Minibinder design against an HTH iclR-type domain

The starting design is a helical minibinder of 92 residues, modelled against an HTH iclR-type domain-containing protein from a Chloroflexota bacterium. All structures and effects on binding described here are computed, not measured.

Target sequence: MKTKKFENRIMAKLNEIAEIIRREGKISFGKLCVKAHIAPPTLYNYWRAMRDLFNDIDYEGGIFFVKQRGENHE

Starting design: QILAELLVDFFDDYFKEFQKNPKLRKDPKAREKFNKKWQKKLIKLMKKKLKKVGKTGALPLLDGPIPWDEQADIVYELAEAEEEALKKKKKQ

Predicted complex (target, then binder):
């Protein structure tokens, strides 16, 4: 397995997860697992990476959500 | 209740219980035991659901020790097949 190709695949999955959250506005942990087709321990690990990579996404009380409404570029 | 909705509820319950025990964030061995326990619960849920709807042909795929990621792939395929079957029934 090539290191660069492996990293690209992880980033693609993280971007997929972020897009699901953005489309929903907010989504529960369980619904995100089902929509992203990932196991709960895997989503937990991706969440730990995601909170440092995506400034528009936050987490509270079992819910992933988009923060700062209207903070979009023209 | 369709399988996708059961899975959402089940995984939300998993995470709710996960959050109640701060040790699970700090201790990988405790987390592994917790995850194995919940994976076994998921297998029981799937067997009950599949027997109830007469889809027992998938049960052997869930037997034995498989990684949760592989189990999730099987479970999600079954959920998609159920939704597809319901769409066909709706057209009739």
């Amino acid at each position: 397995m090539k290191t660069k190709k492996f990293e690209n695949r992880i980033m693609a999955k993280l971007n997929e997860i972020a897009e699901i959250i953005r489309r929903e506005g907010k989504i529960s942990f369980g619904k995100l697992c089902v929509k992203a087709h990932i196991a709960p321990p895997t989503l937990y690990n991706y969440w730990r990476a995601m909170r440092d990579l995506f400034n528009d996404i936050d987490y509270e009380g079992g819910i992933f959500f988009v923060k700062q409404r209207g903070e979009n570029h023209e | 209740q369709i399988l996708a909705e059961l899975l959402v509820d089940f995984f939300d319950d998993y995470f709710k219980e996960f959050q109640k025990n701060p040790k699970l964030r700090k201790d990988p061995k405790a987390r592994e035991k917790f995850n194995k326990k919940w994976q076994k619960k998921l297998i029981k849920l799937m067997k009950k659901k599949l027997k109830k709807v007469g889809k027992t042909g998938a049960l052997p795929l869930l037997d034995g020790p498989i990684p949760w990621d592989e189990q999730a792939d099987i479970v999600y395929e079954l959920a998609e097949a159920e939704e597809e079957a319901l769409k066909k029934k709706k057209k009739q």

The binder meets the target mainly through helices 1 and 5. On helix 1, V8, F11, Y14, F15 and F18 cover a largely nonpolar surface that includes the target's F29, G30, C33, V34, P40 and Y44. Beside them, D12 hydrogen-bonds to target S28 and the G30 backbone, and Q19 to target Y59. On helix 5, W68, A72 and Y76 follow the target from V34 through the H37–A39 loop to P41, while D69 and E80 hydrogen-bond to target T42 and H37. From helix 3, N35 rests against target P41 and R31 lies near target R48.

Each variant makes one or more replacements in the working design, the best-ranked sequence up to that point, and is compared with it.

1. I66K ranks higher than the starting design and is carried forward. Position 66 lies in a binder loop, and neither isoleucine nor lysine makes steady contact with the target. Lysine generally suits a solvent-facing position better, but the contacts do not explain this gain.

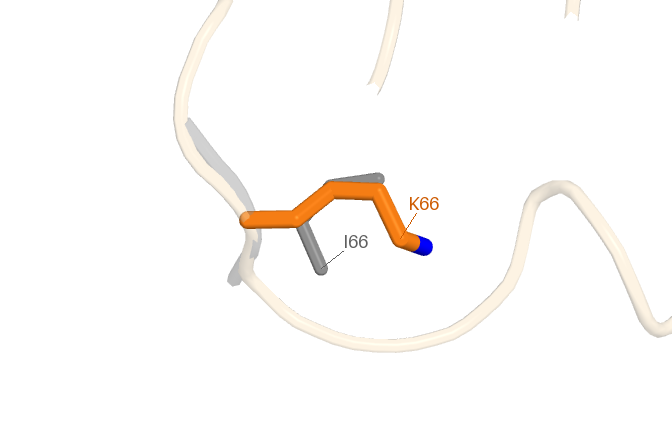
Close-up of I66K, with the old side chain gray and the new one orange; target residues are blue in the close-ups, though none is near enough to appear here. Throughout, dashed lines are the polar contacts of just the one model drawn; the discussion ignores those that don't recur across predictions.

2. A4M, Y14E and F18L together rank lower. All are on helix 1. M4 reaches target V34 more fully than alanine does, and L18 keeps the contact with target Y44. E14 still meets target P40 but loses F29, and the binder's Y76 loses its hydrogen bond to the target's C33 backbone. Putting a charge in place of a ring beside nonpolar residues is a plausible cost, though it is not tested alone.

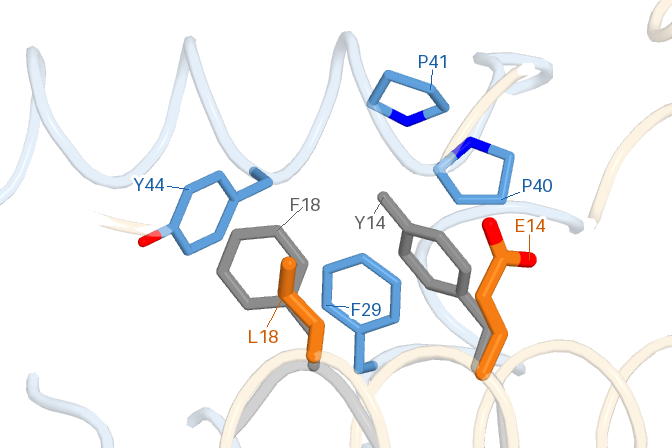
Y14E and F18L, with target F29, P40, P41 and Y44.

3. With F11L, A58L and L61A, the design is expected to be a weaker binder. On helix 1, F11 spans target C33, V34 and P40, whereas leucine touches G30 and P40. The binder's Y76 also trades its bond to the C33 backbone for simple packing. Leucine may fill this site less well, but the two helix 4 replacements, which make no steady target contact, could matter through the fold.

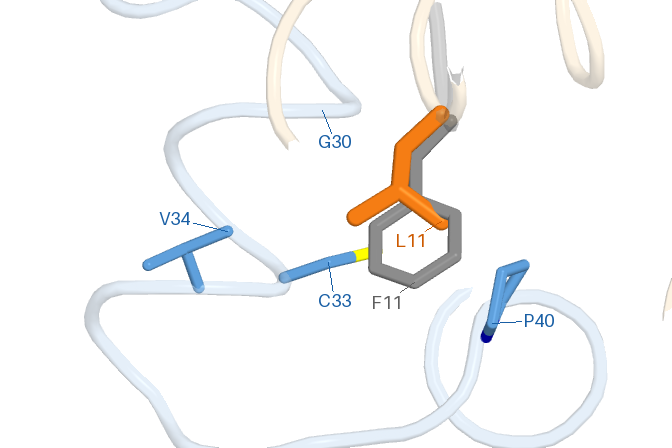
F11L beside target G30, C33, V34 and P40.

4. F18H, R25Q and E80D leave the ranking about the same, and the working design stays. Histidine lies against target Y44 as phenylalanine does, and position 25 on helix 2 only grazes target Y44 and R48 with either side chain. On helix 5, the shorter D80 keeps the hydrogen bond to target H37 but gives up the packing around it. The main contacts survive, which fits the level result.

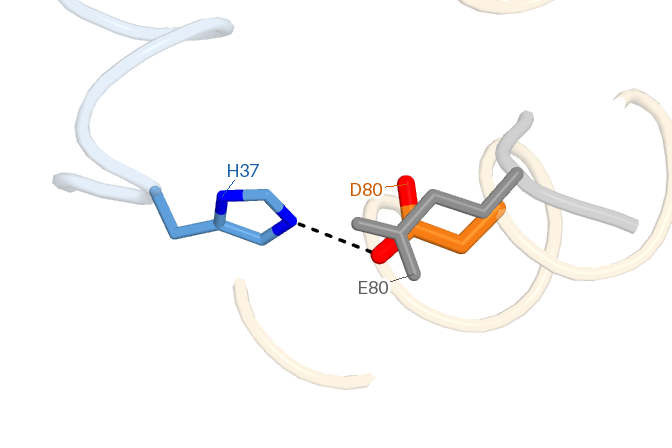
E80D next to target H37.

5. A72M makes no real difference to the ranking and is not kept. Alanine and methionine both contact target A39 from helix 5. There appears to be room for a longer, flexible side chain, but it finds no new partner.

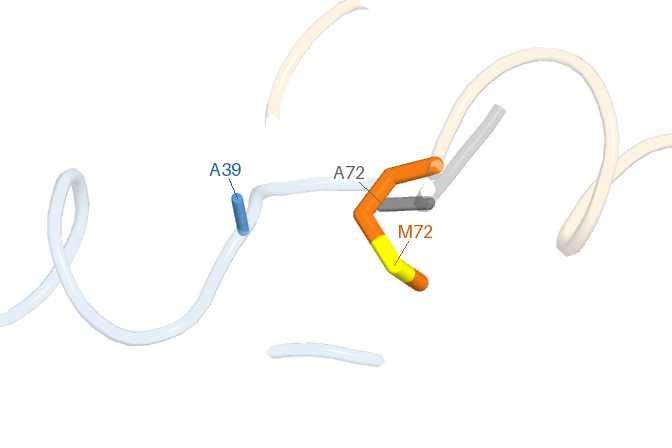
A72M next to target A39.

6. Y76D is expected to be a much weaker binder. Tyrosine on helix 5 lies against target V34, H37 and I38 and hydrogen-bonds to the backbone of C33 and I38. Aspartate makes no steady contact at all. Along the same helix, D69 and E80 lose their bonds to target T42 and H37, and A72 leaves target A39. This single replacement suggests that Y76 anchors much of helix 5.

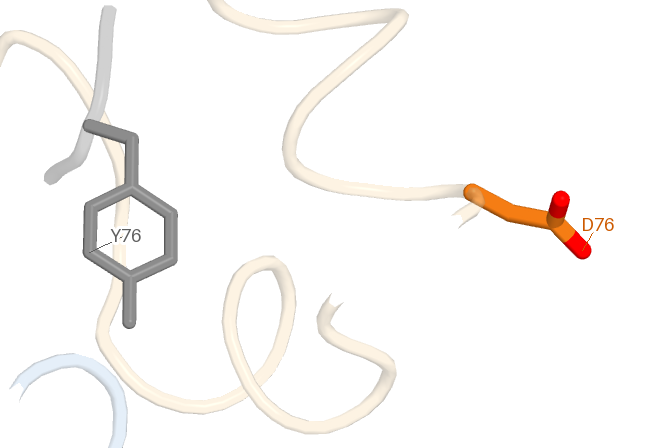
Y76D, with the old binder laid onto the new pose and no target residue close enough to draw.

7. The combination of D12Y, D69G and Y76W ranks far lower. The variant cannot be placed reliably on the target, so its contacts are unknown. It removes the side chains that hydrogen-bond to target S28, G30, T42, C33 and I38. Tryptophan is aromatic but bulkier than tyrosine and has no hydroxyl, and glycine tends to loosen a helix. Any of the three could contribute.

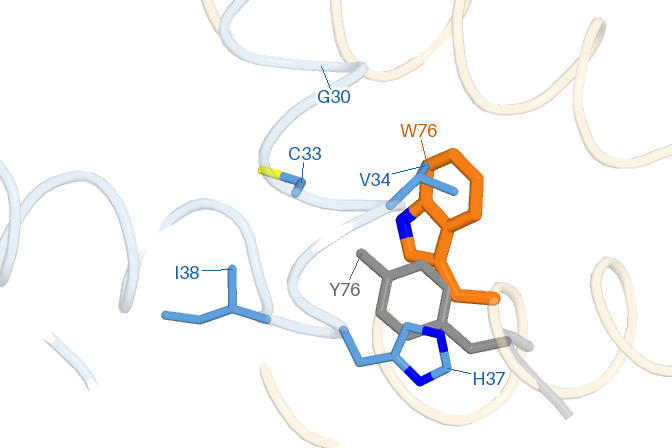
Y76W, with the variant laid onto the earlier design's pose, near target G30, C33, V34, H37 and I38.

8. F15M, Q71L and E80D give what is expected to be a stronger binder, and all three join I66K in the working design. On helix 1, M15 keeps the contact with target F29 and lets go of Y59. Position 71 on helix 5 has no steady target contact before or after, and D80 holds the hydrogen bond to target H37, as in variant 4. These residues add no new contact, so the contacts leave the gain unexplained, and no one replacement can be credited.

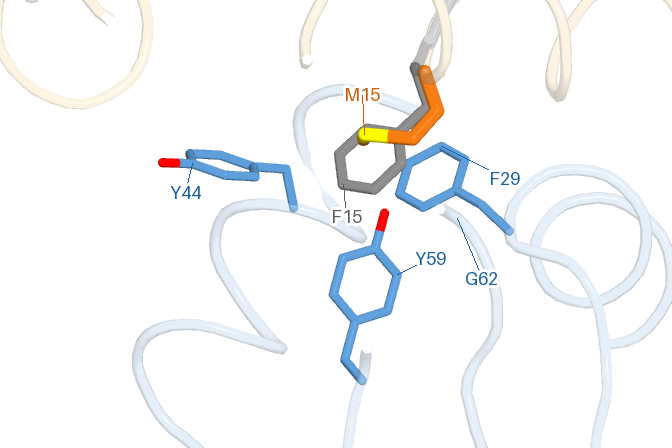
F15M among target F29, Y44, Y59 and G62.

9. A variant carrying D12N, M15E and Y76E ranks far lower. N12 preserves the bonds to target S28 and G30. E15 forms new ones to target Y44 and Y59, although the binder's Q19 loses its own bond to Y59. E76 touches only target H37, and the backbone bonds made by tyrosine are gone. As in variant 6, an acid appears to be a poor substitute at 76, and the new bonds at 15 do not rescue the combination.

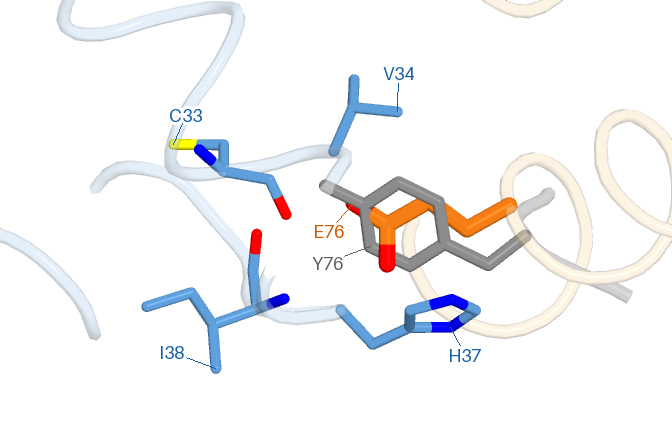
Y76E with target C33, V34, H37 and I38.

10. F11L, D12A and D80S together are expected to weaken binding greatly. The model finds no dependable placement for this binder. The ring that covers target C33, V34 and P40 is gone, alanine cannot make the side-chain bonds to target S28 and G30, and serine has less reach toward target H37. Losing packing and polar contacts at once may leave too little to hold the binder in position.

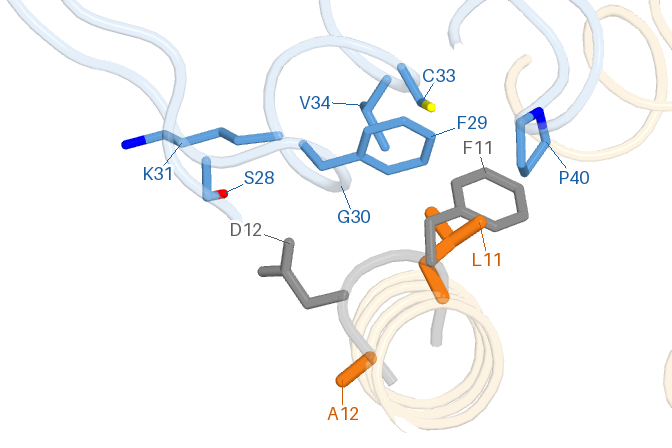
F11L and D12A near target S28, F29, G30, K31, C33, V34 and P40.

11. On its own, D12S ranks lower. Aspartate hydrogen-bonds to target S28 and the G30 backbone, while serine only brushes these residues. The site is at the start of a target helix, where exposed backbone NH groups welcome an acceptor. Serine is polar but probably too short to reach them well.

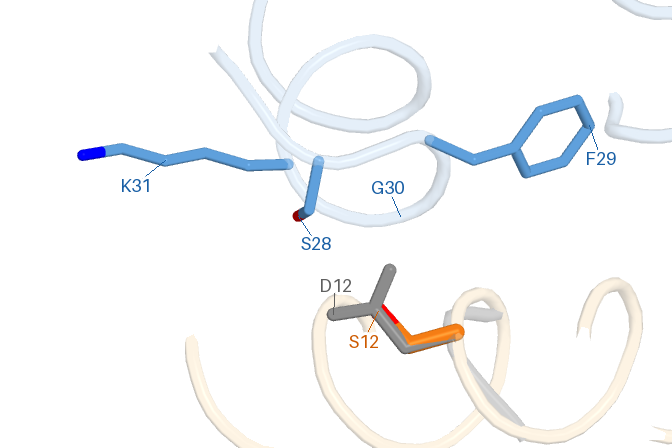
D12S with target S28, F29, G30 and K31.

12. F11R is expected to be a far weaker binder, and no reliable arrangement of the complex emerges. Phenylalanine covers the nonpolar patch formed by target C33, V34 and P40. Arginine would probably have to bury its charge there without a compensating partner.

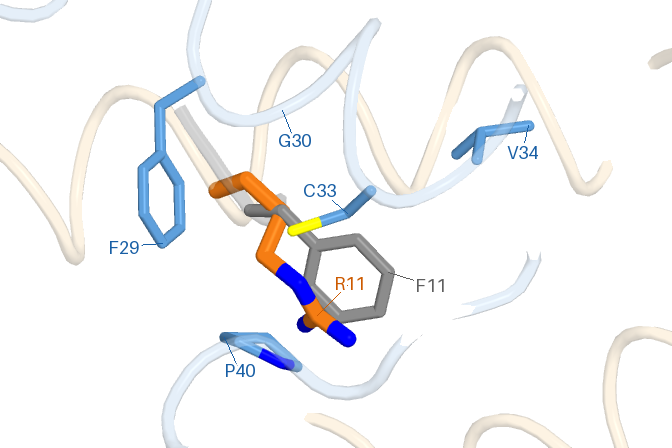
F11R, with the variant laid onto the earlier design's pose, near target F29, G30, C33, V34 and P40.

13. With D12E, R25M and R31A, the design ranks much lower. E12 keeps the bonds to target S28 and G30 and adds packing against G30. A31 loses arginine's contact with target Y44, which M25 now touches, and removes a positive charge from beside target R48. These changes look mild or even helpful, so they do not account for the size of the drop. Keeping the bonds at 12 is evidently no guarantee of a good rank.

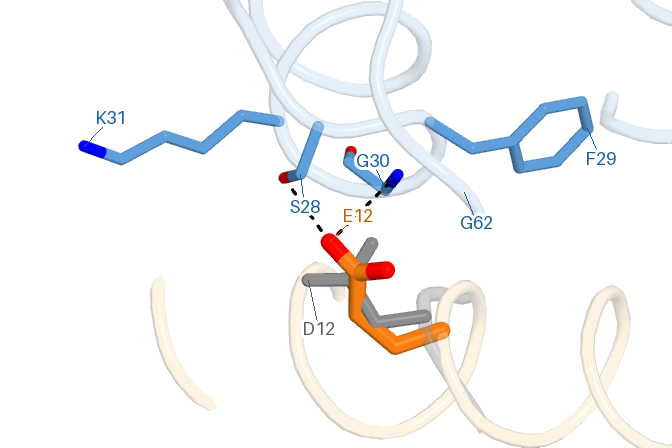
D12E with target S28, F29, G30, K31 and G62.

14. F11E ranks far lower. The binder shifts on the target, and glutamate ends up against target T42, away from C33, V34 and P40. The binder's Y14, Q19 and R31 lose their contacts with target F29, Y59 and Y44, respectively. Taken with variant 12, this suggests that the patch under position 11 accepts neither sign of charge.

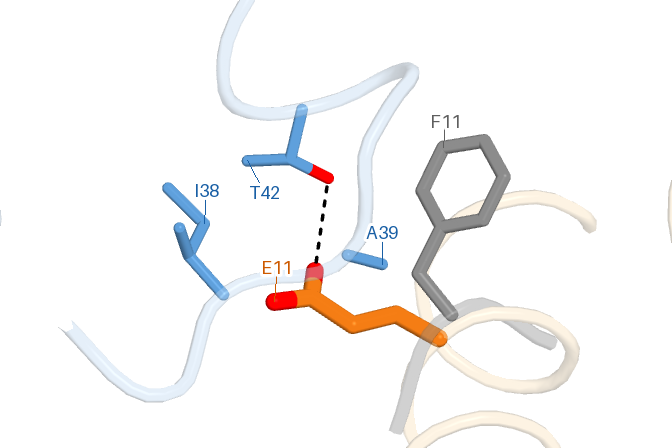
F11E, with the old binder laid onto the new pose, near target I38, A39 and T42.

15. V8L, F18I and Y76T make for what is expected to be a weaker binder. On helix 1, L8 only skims target G30, K31 and V34, where valine sits closely, and I18 stays against target Y44. T76 retains contact with target V34 and H37 and hydrogen-bonds to H37, but loses the backbone bonds to C33 and I38. Threonine seems to do only part of tyrosine's job, though the looser fit at 8 may share the cost.

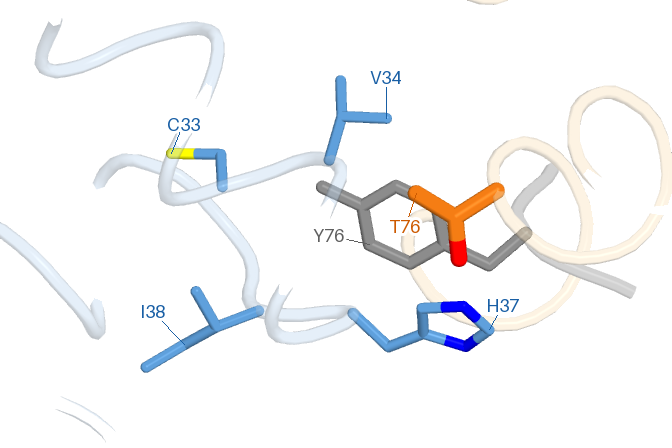
Y76T with target C33, V34, H37 and I38.

16. Combining L7V, Y14N and A72F ranks far lower. V7 loses a marginal contact with target V34, and N14 leaves target F29 and hardly reaches P40. F72 spreads across target C33, H37, I38 and A39, while the binder's W68 loses A39. The broader contact at 72 may fail to repay the loss of the ring at 14, or may itself crowd the interface.

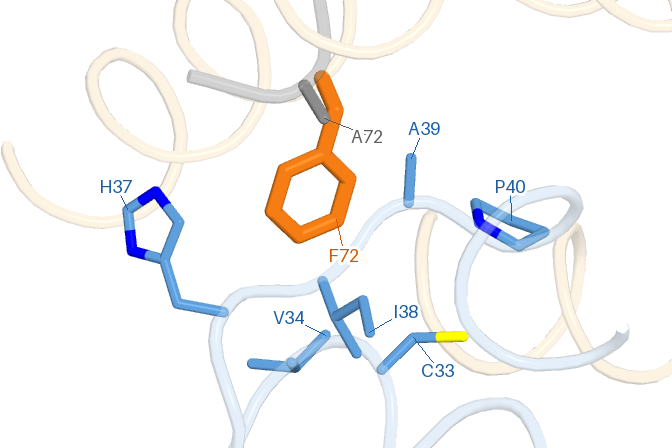
A72F among target C33, V34, H37, I38, A39 and P40.

17. N35V is expected to weaken binding. Both side chains touch target P41 from helix 3, but the neighbours rearrange. The binder's Y14 moves from target F29 toward P41, and M15 gains contact with target Y44 as R31 draws away from Y44 and R48. Branched valine may disturb the local packing, although the contacts give no clear cause.

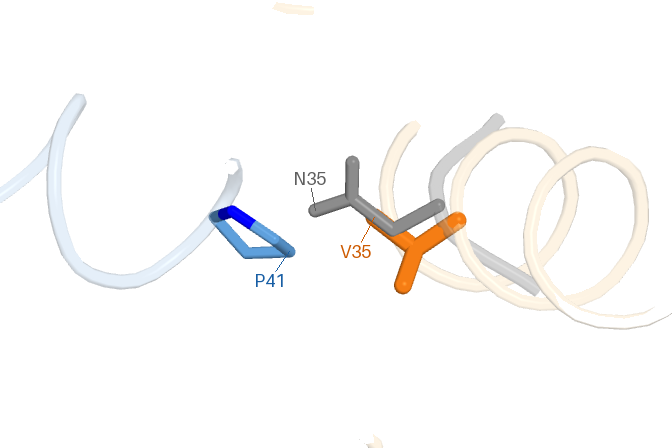
N35V next to target P41.

18. F11L, Y14E and D80R together rank far lower. L11 touches only target G30, E14 has no steady contact, and R80 loses the hydrogen bond to target H37. The binder's W38 now meets target P40 and its D73 bonds to H37, but these apparently cannot make up for losing both rings over target F29, C33, V34 and P40.

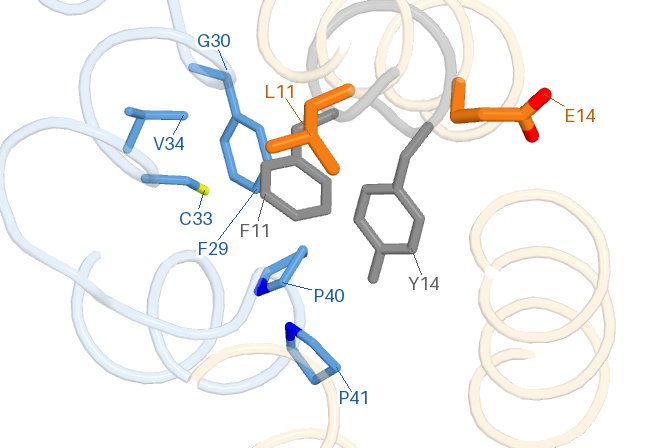
F11L and Y14E with target F29, G30, C33, V34, P40 and P41.

The best design overall is variant 8, which carries F15M, I66K, Q71L and E80D. It ranks far higher than the starting design, and its interface is predicted with confidence.

Final design: QILAELLVDFFDDYMKEFQKNPKLRKDPKAREKFNKKWQKKLIKLMKKKLKKVGKTGALPLLDGPKPWDELADIVYELADAEEEALKKKKKQ

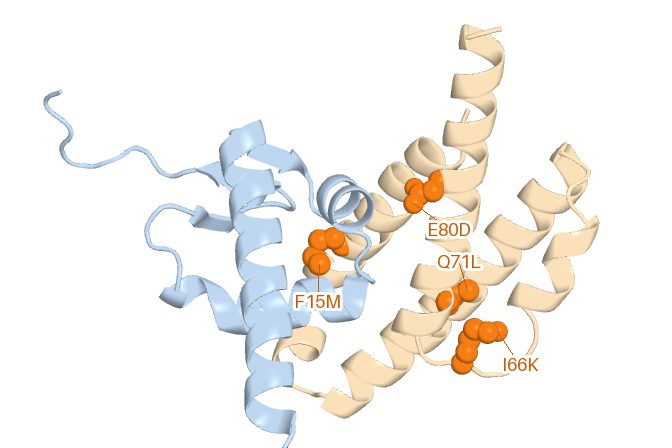
The whole final complex, with the target pale blue, the binder pale orange and the side chains that differ from the start as orange spheres.

For this target, the predictions favor a binder with three main supports, each backed by single replacements. One is phenylalanine at 11, covering target C33, V34 and P40. Another is tyrosine at 76, which both lies against target V34, H37 and I38 and bonds to the backbone there. The third is an acceptor at 12 long enough to reach target S28 and the G30 backbone, with aspartate the best supported choice.

The predictions also favor keeping asparagine at 35 beside target P41. Evidence from combined replacements points, less firmly, to a ring at 14 over target F29 and P40 and a compact valine at 8. The binder's W68, Q19 and D69 complete the interface but are not tested individually. There appears to be more freedom at 15 (phenylalanine or methionine), 18 (phenylalanine or histidine), 72 (alanine or methionine) and 80 (either acid facing target H37).

The replacements the predictions disfavor most clearly are a charge at 11, an acid at 76 and a short serine at 12. Extra contacts elsewhere do not rescue variants that give up these supports. Positions off the interface still deserve attention, since lysine at 66 improves the ranking with no steady target contact.